Interviewer: The target is tubulin-specific chaperone A from Porphyridium purpureum: MAAITARDLKIQTDVVRRLCKELDSYKSELHAHEEKVKQLSAEGEDEARLRQWSNVIEETRNMIPSTEARLSEAVSKLEDTLALAQTSSSSEMQKQIVETENVLERAK

The starting nanobody, numbered sequentially along its chain, is: EVQLVESGGGLVQTGDSLRLSCAASGSSLIFQLMAWFRQAPGKQRELVARVIIGEPPAYADFAKVRFTISRDTAKQTVYLQMSSLRPEDTAVYYCAVPLGGQIYWGQGTQVTVSS

Co-folded model of the target and the binder:
């Protein structure tokens, strides 16, 4: 087997893709929760229940920095592996390189 | 700027062993990936082995049994232990470090294996 394969690059690409999706999900969830709390507050919702929602919002907010750090590390590793992969002339590797470049562009 | 200095090459006989070293300097960053390439006369440069922090090393098929890559992260140094050398291993061996989407190369160290 070669010292770097299209499968090696694909695995790292999929990690970045998953972390991007996770980060987007946390940000969307946070926004939706914040909007819900605004609505409930305007409707006179119970103070204890608003506090419960505030706890949920803070928990979601705390996931964002850690997911961003994991994404940054995964992107750096993928960029380094991609640079090495570009020395390959394999057609299978070249197909994976295109996919990897697209994922890296979206992660920016 | 990253500078890479290979050493440990030389003229040896079939069956001998050699240990190549590559010291990286000019950056305080810990490199995620360090690699060895080789280029025989008239041939394309080919990947021999690579090591990524937190992953087991990987080798080209010709190197799997006879070569061992390792690194000393504190010294920013990568090694290639070559055993049972053959004339077809004759090449210039290059250290390579990707950083920021670019590959930094050393000047190379010549390994010549006579029969």
């Amino acid at each position: 087997m070669a010292a770097i394969t299209a499968r090696d690059l694909k695995i790292q690409t999929d990690v970045v893709r998953r972390l991007c999706k996770e980060l987007d999900s946390y940000k969307s969830e946070l926004h939706a929760h914040e909007e819900k709390v605004k609505q409930l507050s305007a409707e006179g919702e119970d103070e204890a229940r608003l506090r419960q929602w505030s706890n949920v919002i803070e928990e979601t907010r705390n996931m964002i920095p850690s997911t961003e750090a994991r994404l940054s590390e995964a992107v750096s590793k993928l960029e380094d592996t991609l640079a090495l992969a570009q020395t390959s002339s394999s057609s299978e590797m070249q197909k994976q390189i295109v996919e990897t470049e697209n994922v890296l562009e979206r992660a920016k | 700027e990253v500078q890479l200095v290979e050493s440990g090459g030389g003229l040896v006989q079939t069956g001998d062993s050699l240990r190549l070293s590559c010291a990286a300097s000019g950056s305080s960053l810990i490199f995620q990936l360090m690699a060895w390439f080789r280029q025989a006369p008239g041939k394309q440069r080919e990947l021999v082995a690579r090591v990524i922090i937190g992953e087991p090393p990987a080798y080209a098929d010709f190197a799997k049994v006879r070569f061992t890559i390792s690194r000393d992260t504190a010294k920013q140094t990568v090694y290639l232990q070559m055993s049972s050398l053959r004339p077809e291993d004759t090449a210039v061996y290059y250290c390579a470090v990707p950083l920021g989407g670019q590959i930094y190369w050393g000047q190379g160290t010549q390994v010549t294996v006579s029969s």

Designer: Nothing here is measured in a lab; the structures are predicted, and each effect is judged from the computed interface.

Interviewer: What does Y59V do to the nanobody?

Designer: It is computed to be favorable. In CDR2, Y59 only grazes target M1, A2 and A3, and valine still brushes M1 and A3, so the local contacts explain little. Elsewhere, binder E55 gains a hydrogen bond to target Q12, perhaps through a small shift of the loop. This design becomes the parent sequence.

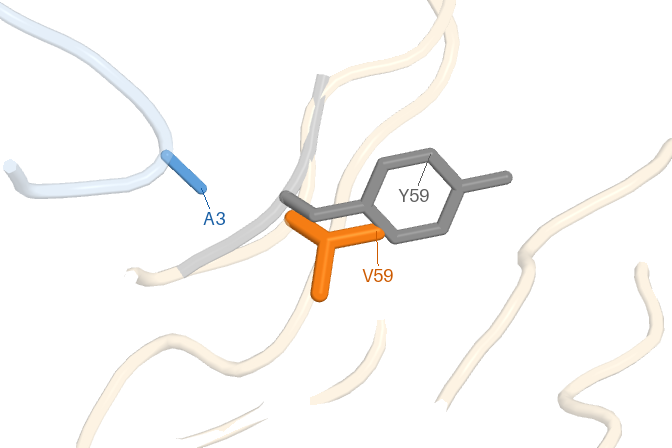
Y59V beside target A3, with the old side chain gray, the new one orange and the target blue. In every panel, a dashed line is a polar contact in that particular model; the text counts only contacts that most of the models share.

Interviewer: What about R50K+A58E, both in CDR2?

Designer: That is strongly disfavored by the calculation, and no reliable pose emerges. In the parent sequence, R50 forms a salt bridge with target D8, hydrogen-bonds to the A3 backbone and lies against A3 and L84. A58 also touches target A3. Lysine keeps the charge but lacks arginine's branched hydrogen-bonding group, while glutamate brings negative charge near D8. Either could be responsible.

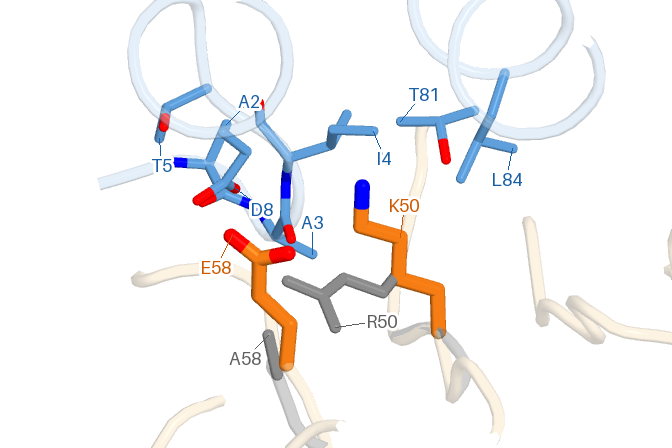
R50K+A58E laid onto the parent's pose, near target A3, I4, D8 and L84.

Interviewer: And R50G+I53L?

Designer: The design is far less likely to bind, by the model, which cannot place it confidently. Glycine removes the side chain linking target D8, A3 and L84. I53, also in CDR2, only skims target K77, so I suspect the missing arginine, though the changes are not separated.

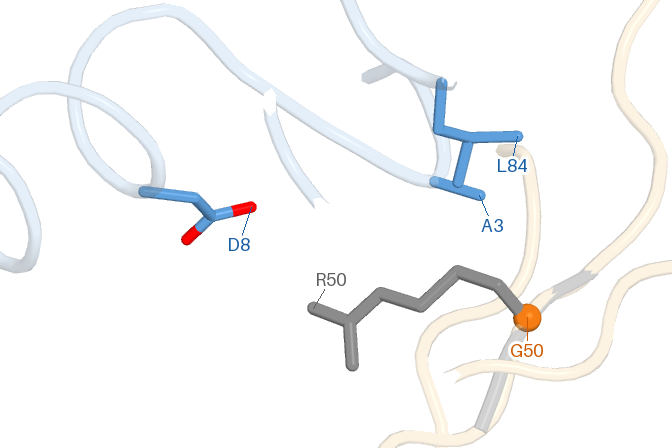
R50G laid onto the parent's pose, with target A3, D8 and L84.

Interviewer: How does L33W+G101R fare?

Designer: It is expected to hurt badly, leaving no dependable pose. L33 in CDR1 rests on target T81 and L84, while G101 in CDR3 lightly touches D80 and A83. Both replacements add considerable bulk, so crowding at either site is plausible.

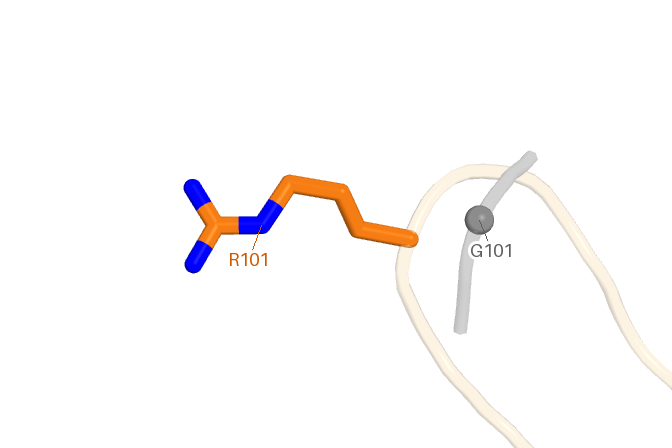
G101R laid onto the parent's pose, with no target residue close enough to draw.

Interviewer: What happens with I52M+E55R in CDR2?

Designer: The pair is expected to reduce affinity sharply, and the pose becomes uncertain. Both original residues lie against target K77, with E55 forming a salt bridge to it and a hydrogen bond to Q12. Arginine would turn that attraction into repulsion, although the more flexible methionine may also contribute.

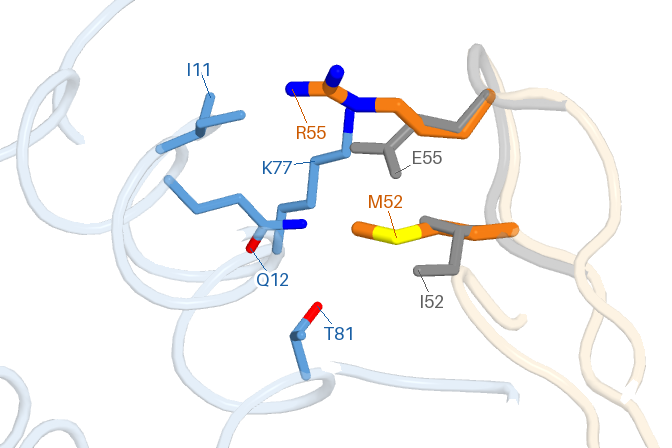
I52M+E55R laid onto the parent's pose, near target Q12, K77 and T81.

Interviewer: What about R50Q+P98T?

Designer: This is computed to be very unfavorable, with no trustworthy pose. Glutamine can hydrogen-bond but cannot replace the salt bridge to target D8. Threonine displaces the CDR3 proline that touches target D80. Each design replacing R50 so far fares poorly, but each also carries another change.

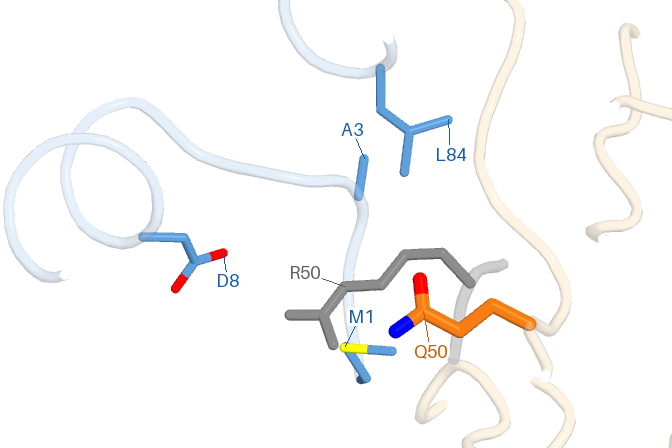
R50Q with target M1, A3, D8 and L84.

Interviewer: And P98F+G100R, both in CDR3?

Designer: Together they are expected to enhance affinity. Proline reaches only target D80, whereas phenylalanine also covers A83 and L84, a nonpolar patch of helix that suits an aromatic ring. G100 merely grazes target D80, but R100 makes a backbone hydrogen bond to it, as does binder G101 now. Despite the opposite charges, no salt bridge appears. Both changes join V59 in the new parent sequence.

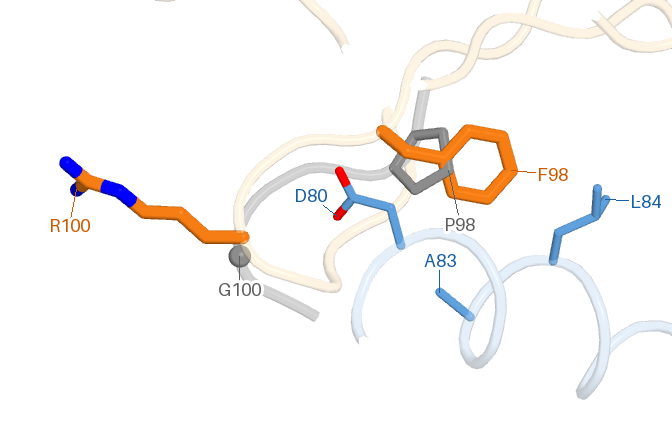
P98F+G100R with target D80, A83 and L84.

Interviewer: What if V59Y+F98P restores those starting residues?

Designer: The calculation strongly disfavors it. Y59 only brushes the target's N-terminus, and P98 keeps target D80 but gives up A83 and L84. Binder L33 also loses target T81, R50 stops pressing on A3, and I53 loses a backbone hydrogen bond to K77. R100 is still present, so it seems unable to sustain the gain alone.

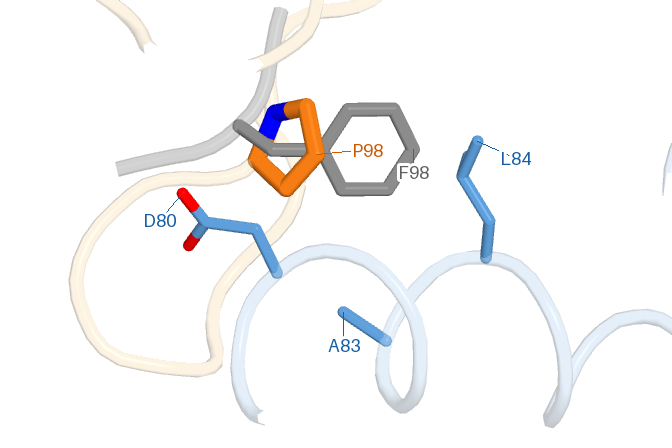
F98P with target D80, A83 and L84.

Interviewer: And F98V alone?

Designer: By the model, that design is much less likely to bind, and it has no convincing pose. Valine is hydrophobic but probably too short to span target D80, A83 and L84. This single change shows that position 98 matters in its own right.

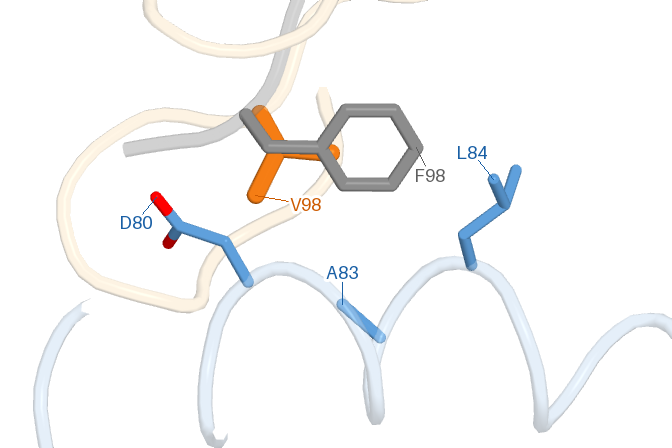
F98V with target D80, A83 and L84.

Interviewer: What does G101Y do?

Designer: It is expected to hurt. Tyrosine lies against target E79 and hydrogen-bonds to it, but glycine's backbone bond to D80 disappears, and binder I103 leaves target A83. The ring may win its new contacts by displacing CDR3 from a better position.

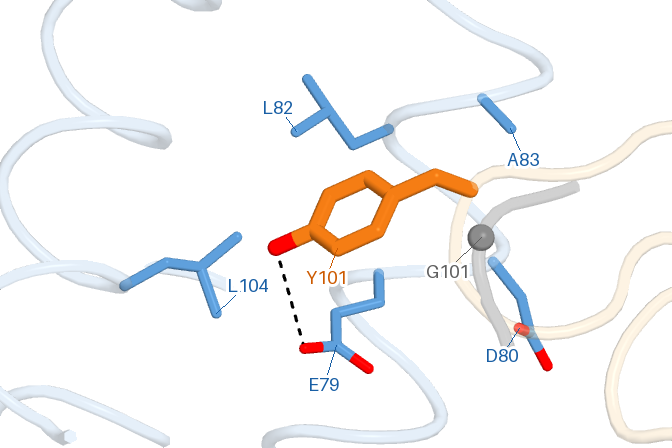
G101Y near target E79, D80 and A83.

Interviewer: How about A58W?

Designer: That is computed to be unfavorable. Alanine touches only target A3, while tryptophan covers A2 and A3 and hydrogen-bonds to the backbone of M1 and A2. Binder Q32 and E55 also gain contact with target S76 and K77, respectively. However, binder L33 loses target T81, and framework F37 loses L84 and T87. Gripping the terminal loop seems to cost more valuable packing on the helix.

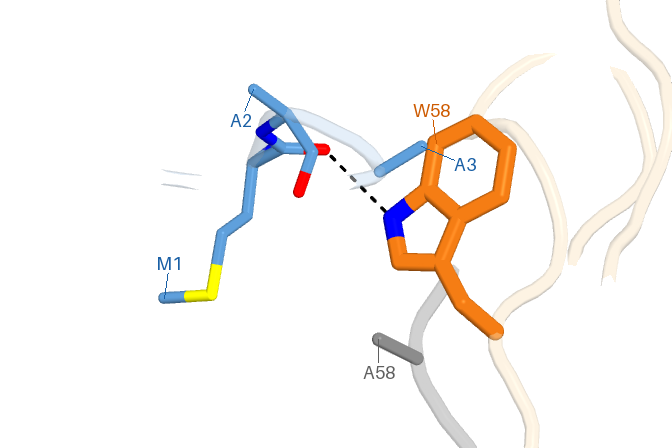
A58W with target M1, A2 and A3.

Interviewer: And F98M+L99W in CDR3?

Designer: The calculation is about neutral on it, but the pose changes. M98 touches target I4 instead of D80, A83 and L84, and W99 has no lasting contact where leucine grazed D80. That does not show that methionine can do phenylalanine's job, so the parent sequence stays.

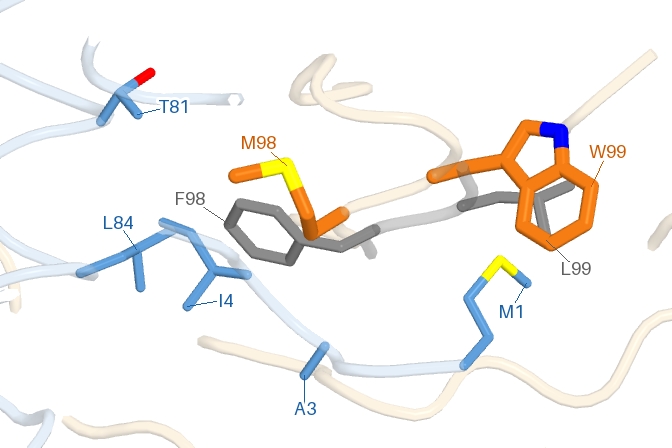
F98M+L99W, with the old binder laid onto the new pose, near target I4, T81 and L84.

Interviewer: What about Q32G in CDR1?

Designer: It is expected to reduce affinity greatly. Glutamine lies against target K77, whereas glycine makes no persistent contact. Binder I53 also loses its backbone hydrogen bond to target K77, and E55 its bond to Q12. Q32 may therefore help position CDR2 as well as touching the target itself.

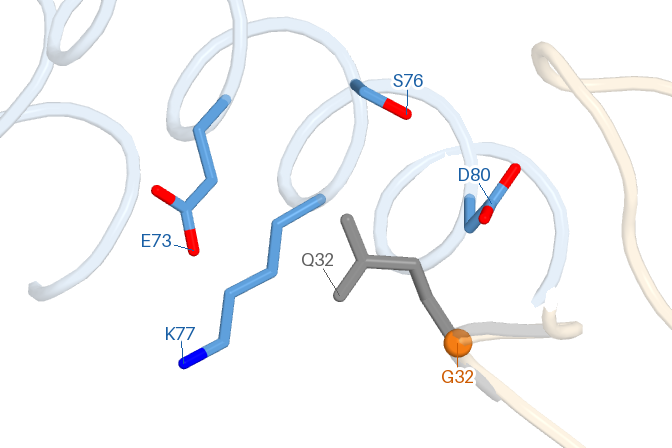
Q32G with target E73, S76, K77 and D80.

Interviewer: How does V59Y+F98V compare?

Designer: It is heavily disfavored by the calculation, with no settled pose. V59 only skims target A3, while F98 covers D80, A83 and L84. F98V alone already causes a large drop, so this says little about tyrosine except that it offers no rescue.

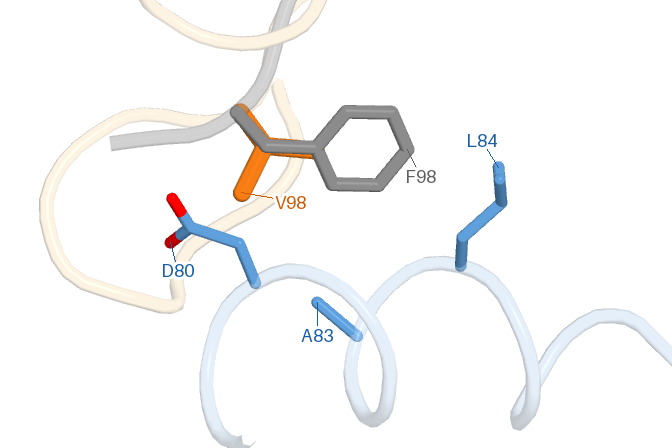
F98V from V59Y+F98V, with target D80, A83 and L84.

Interviewer: And L33F?

Designer: The change is computed to be highly unfavorable, and no reliable pose remains. Leucine fits against target D80, T81 and L84. Phenylalanine is also hydrophobic, but larger and flatter. Alongside the earlier design containing W33, this suggests too little room for a ring.

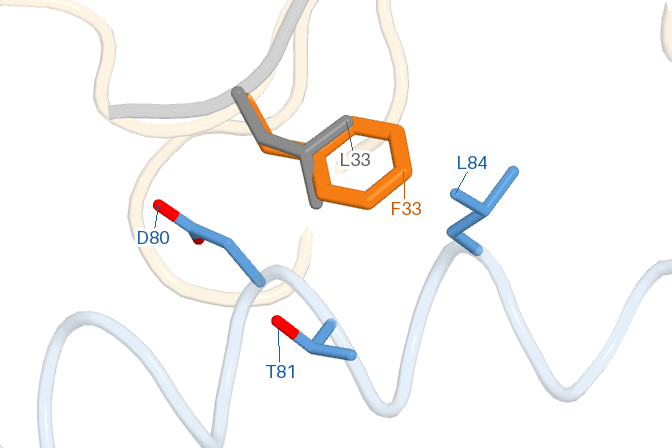
L33F laid onto the parent's pose, with target D80, T81 and L84.

Interviewer: What does A58K do?

Designer: It is expected to hurt severely, with the binder no longer placed confidently. Alanine sits against target A3, and lysine adds length and charge there. Tryptophan and the design containing glutamate also lose ground, so limited space is a likelier common explanation than charge.

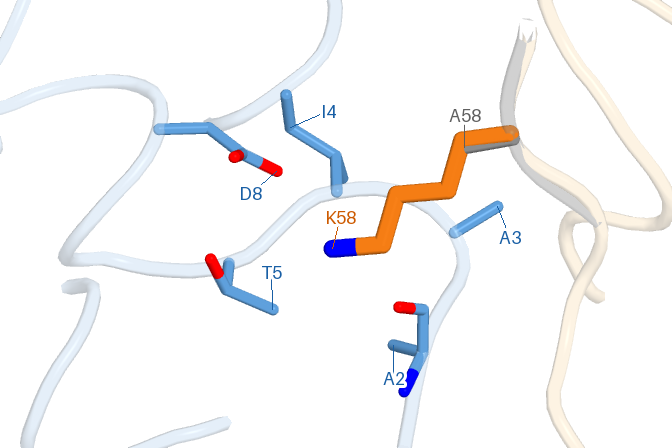
A58K laid onto the parent's pose, near target A2, A3, I4 and D8.

Interviewer: And E55D+G101A?

Designer: The pair is computed to make little difference. The shorter aspartate keeps the salt bridge with target K77 but loses the hydrogen bond to Q12. Alanine retains the backbone bond to target D80 and adds contact with E79. Both may be tolerated, or their effects may cancel. The parent sequence is unchanged.

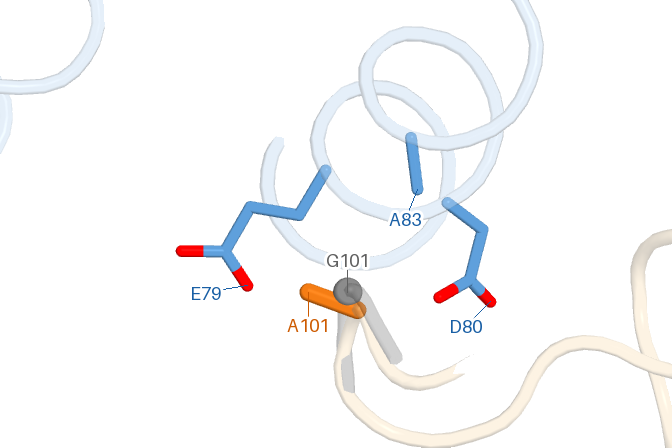
G101A with target E79, D80 and A83.

Interviewer: Which design is best overall?

Designer: Y59V+P98F+G100R is strongly favored over the start by the calculation, although its predicted interface is only moderately confident. Its sequence is: EVQLVESGGGLVQTGDSLRLSCAASGSSLIFQLMAWFRQAPGKQRELVARVIIGEPPAVADFAKVRFTISRDTAKQTVYLQMSSLRPEDTAVYYCAVFLRGQIYWGQGTQVTVSS

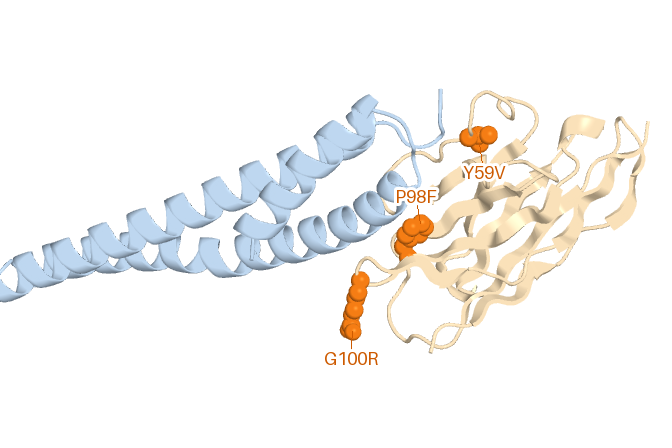
The final complex, with the target pale blue, the binder pale orange and the side chains that differ from the start as orange spheres.

Interviewer: What does this target want from a binder?

Designer: The predictions favor well-fitted nonpolar side chains along the target helix from D80 to T87, centered on L84. Binder F98 supplies reach, while position 33 suits leucine rather than a ring. Framework F37 and L47 and CDR3 I103 complete that surface, though their roles rest on contacts alone.

Around it, the favored design pairs opposite charges: binder R50 with target D8, and an acidic residue at binder position 55 with target K77. Binder Q32, I52 and I53 also meet K77. The binder backbone at 100 and 101 hydrogen-bonds to target D80, with glycine or perhaps alanine suiting 101. At the target's N-terminus, binder D61 holds M1, a small A58 fits against A3, and valine is preferred to tyrosine at 59.

The predictions argue against bulk at binder positions 33, 58 and 101, and against short side chains at 32 and 98. Less directly, they discourage replacing R50 or reversing the charge at 55. A new contact is a poor trade if it loosens the fit along the helix.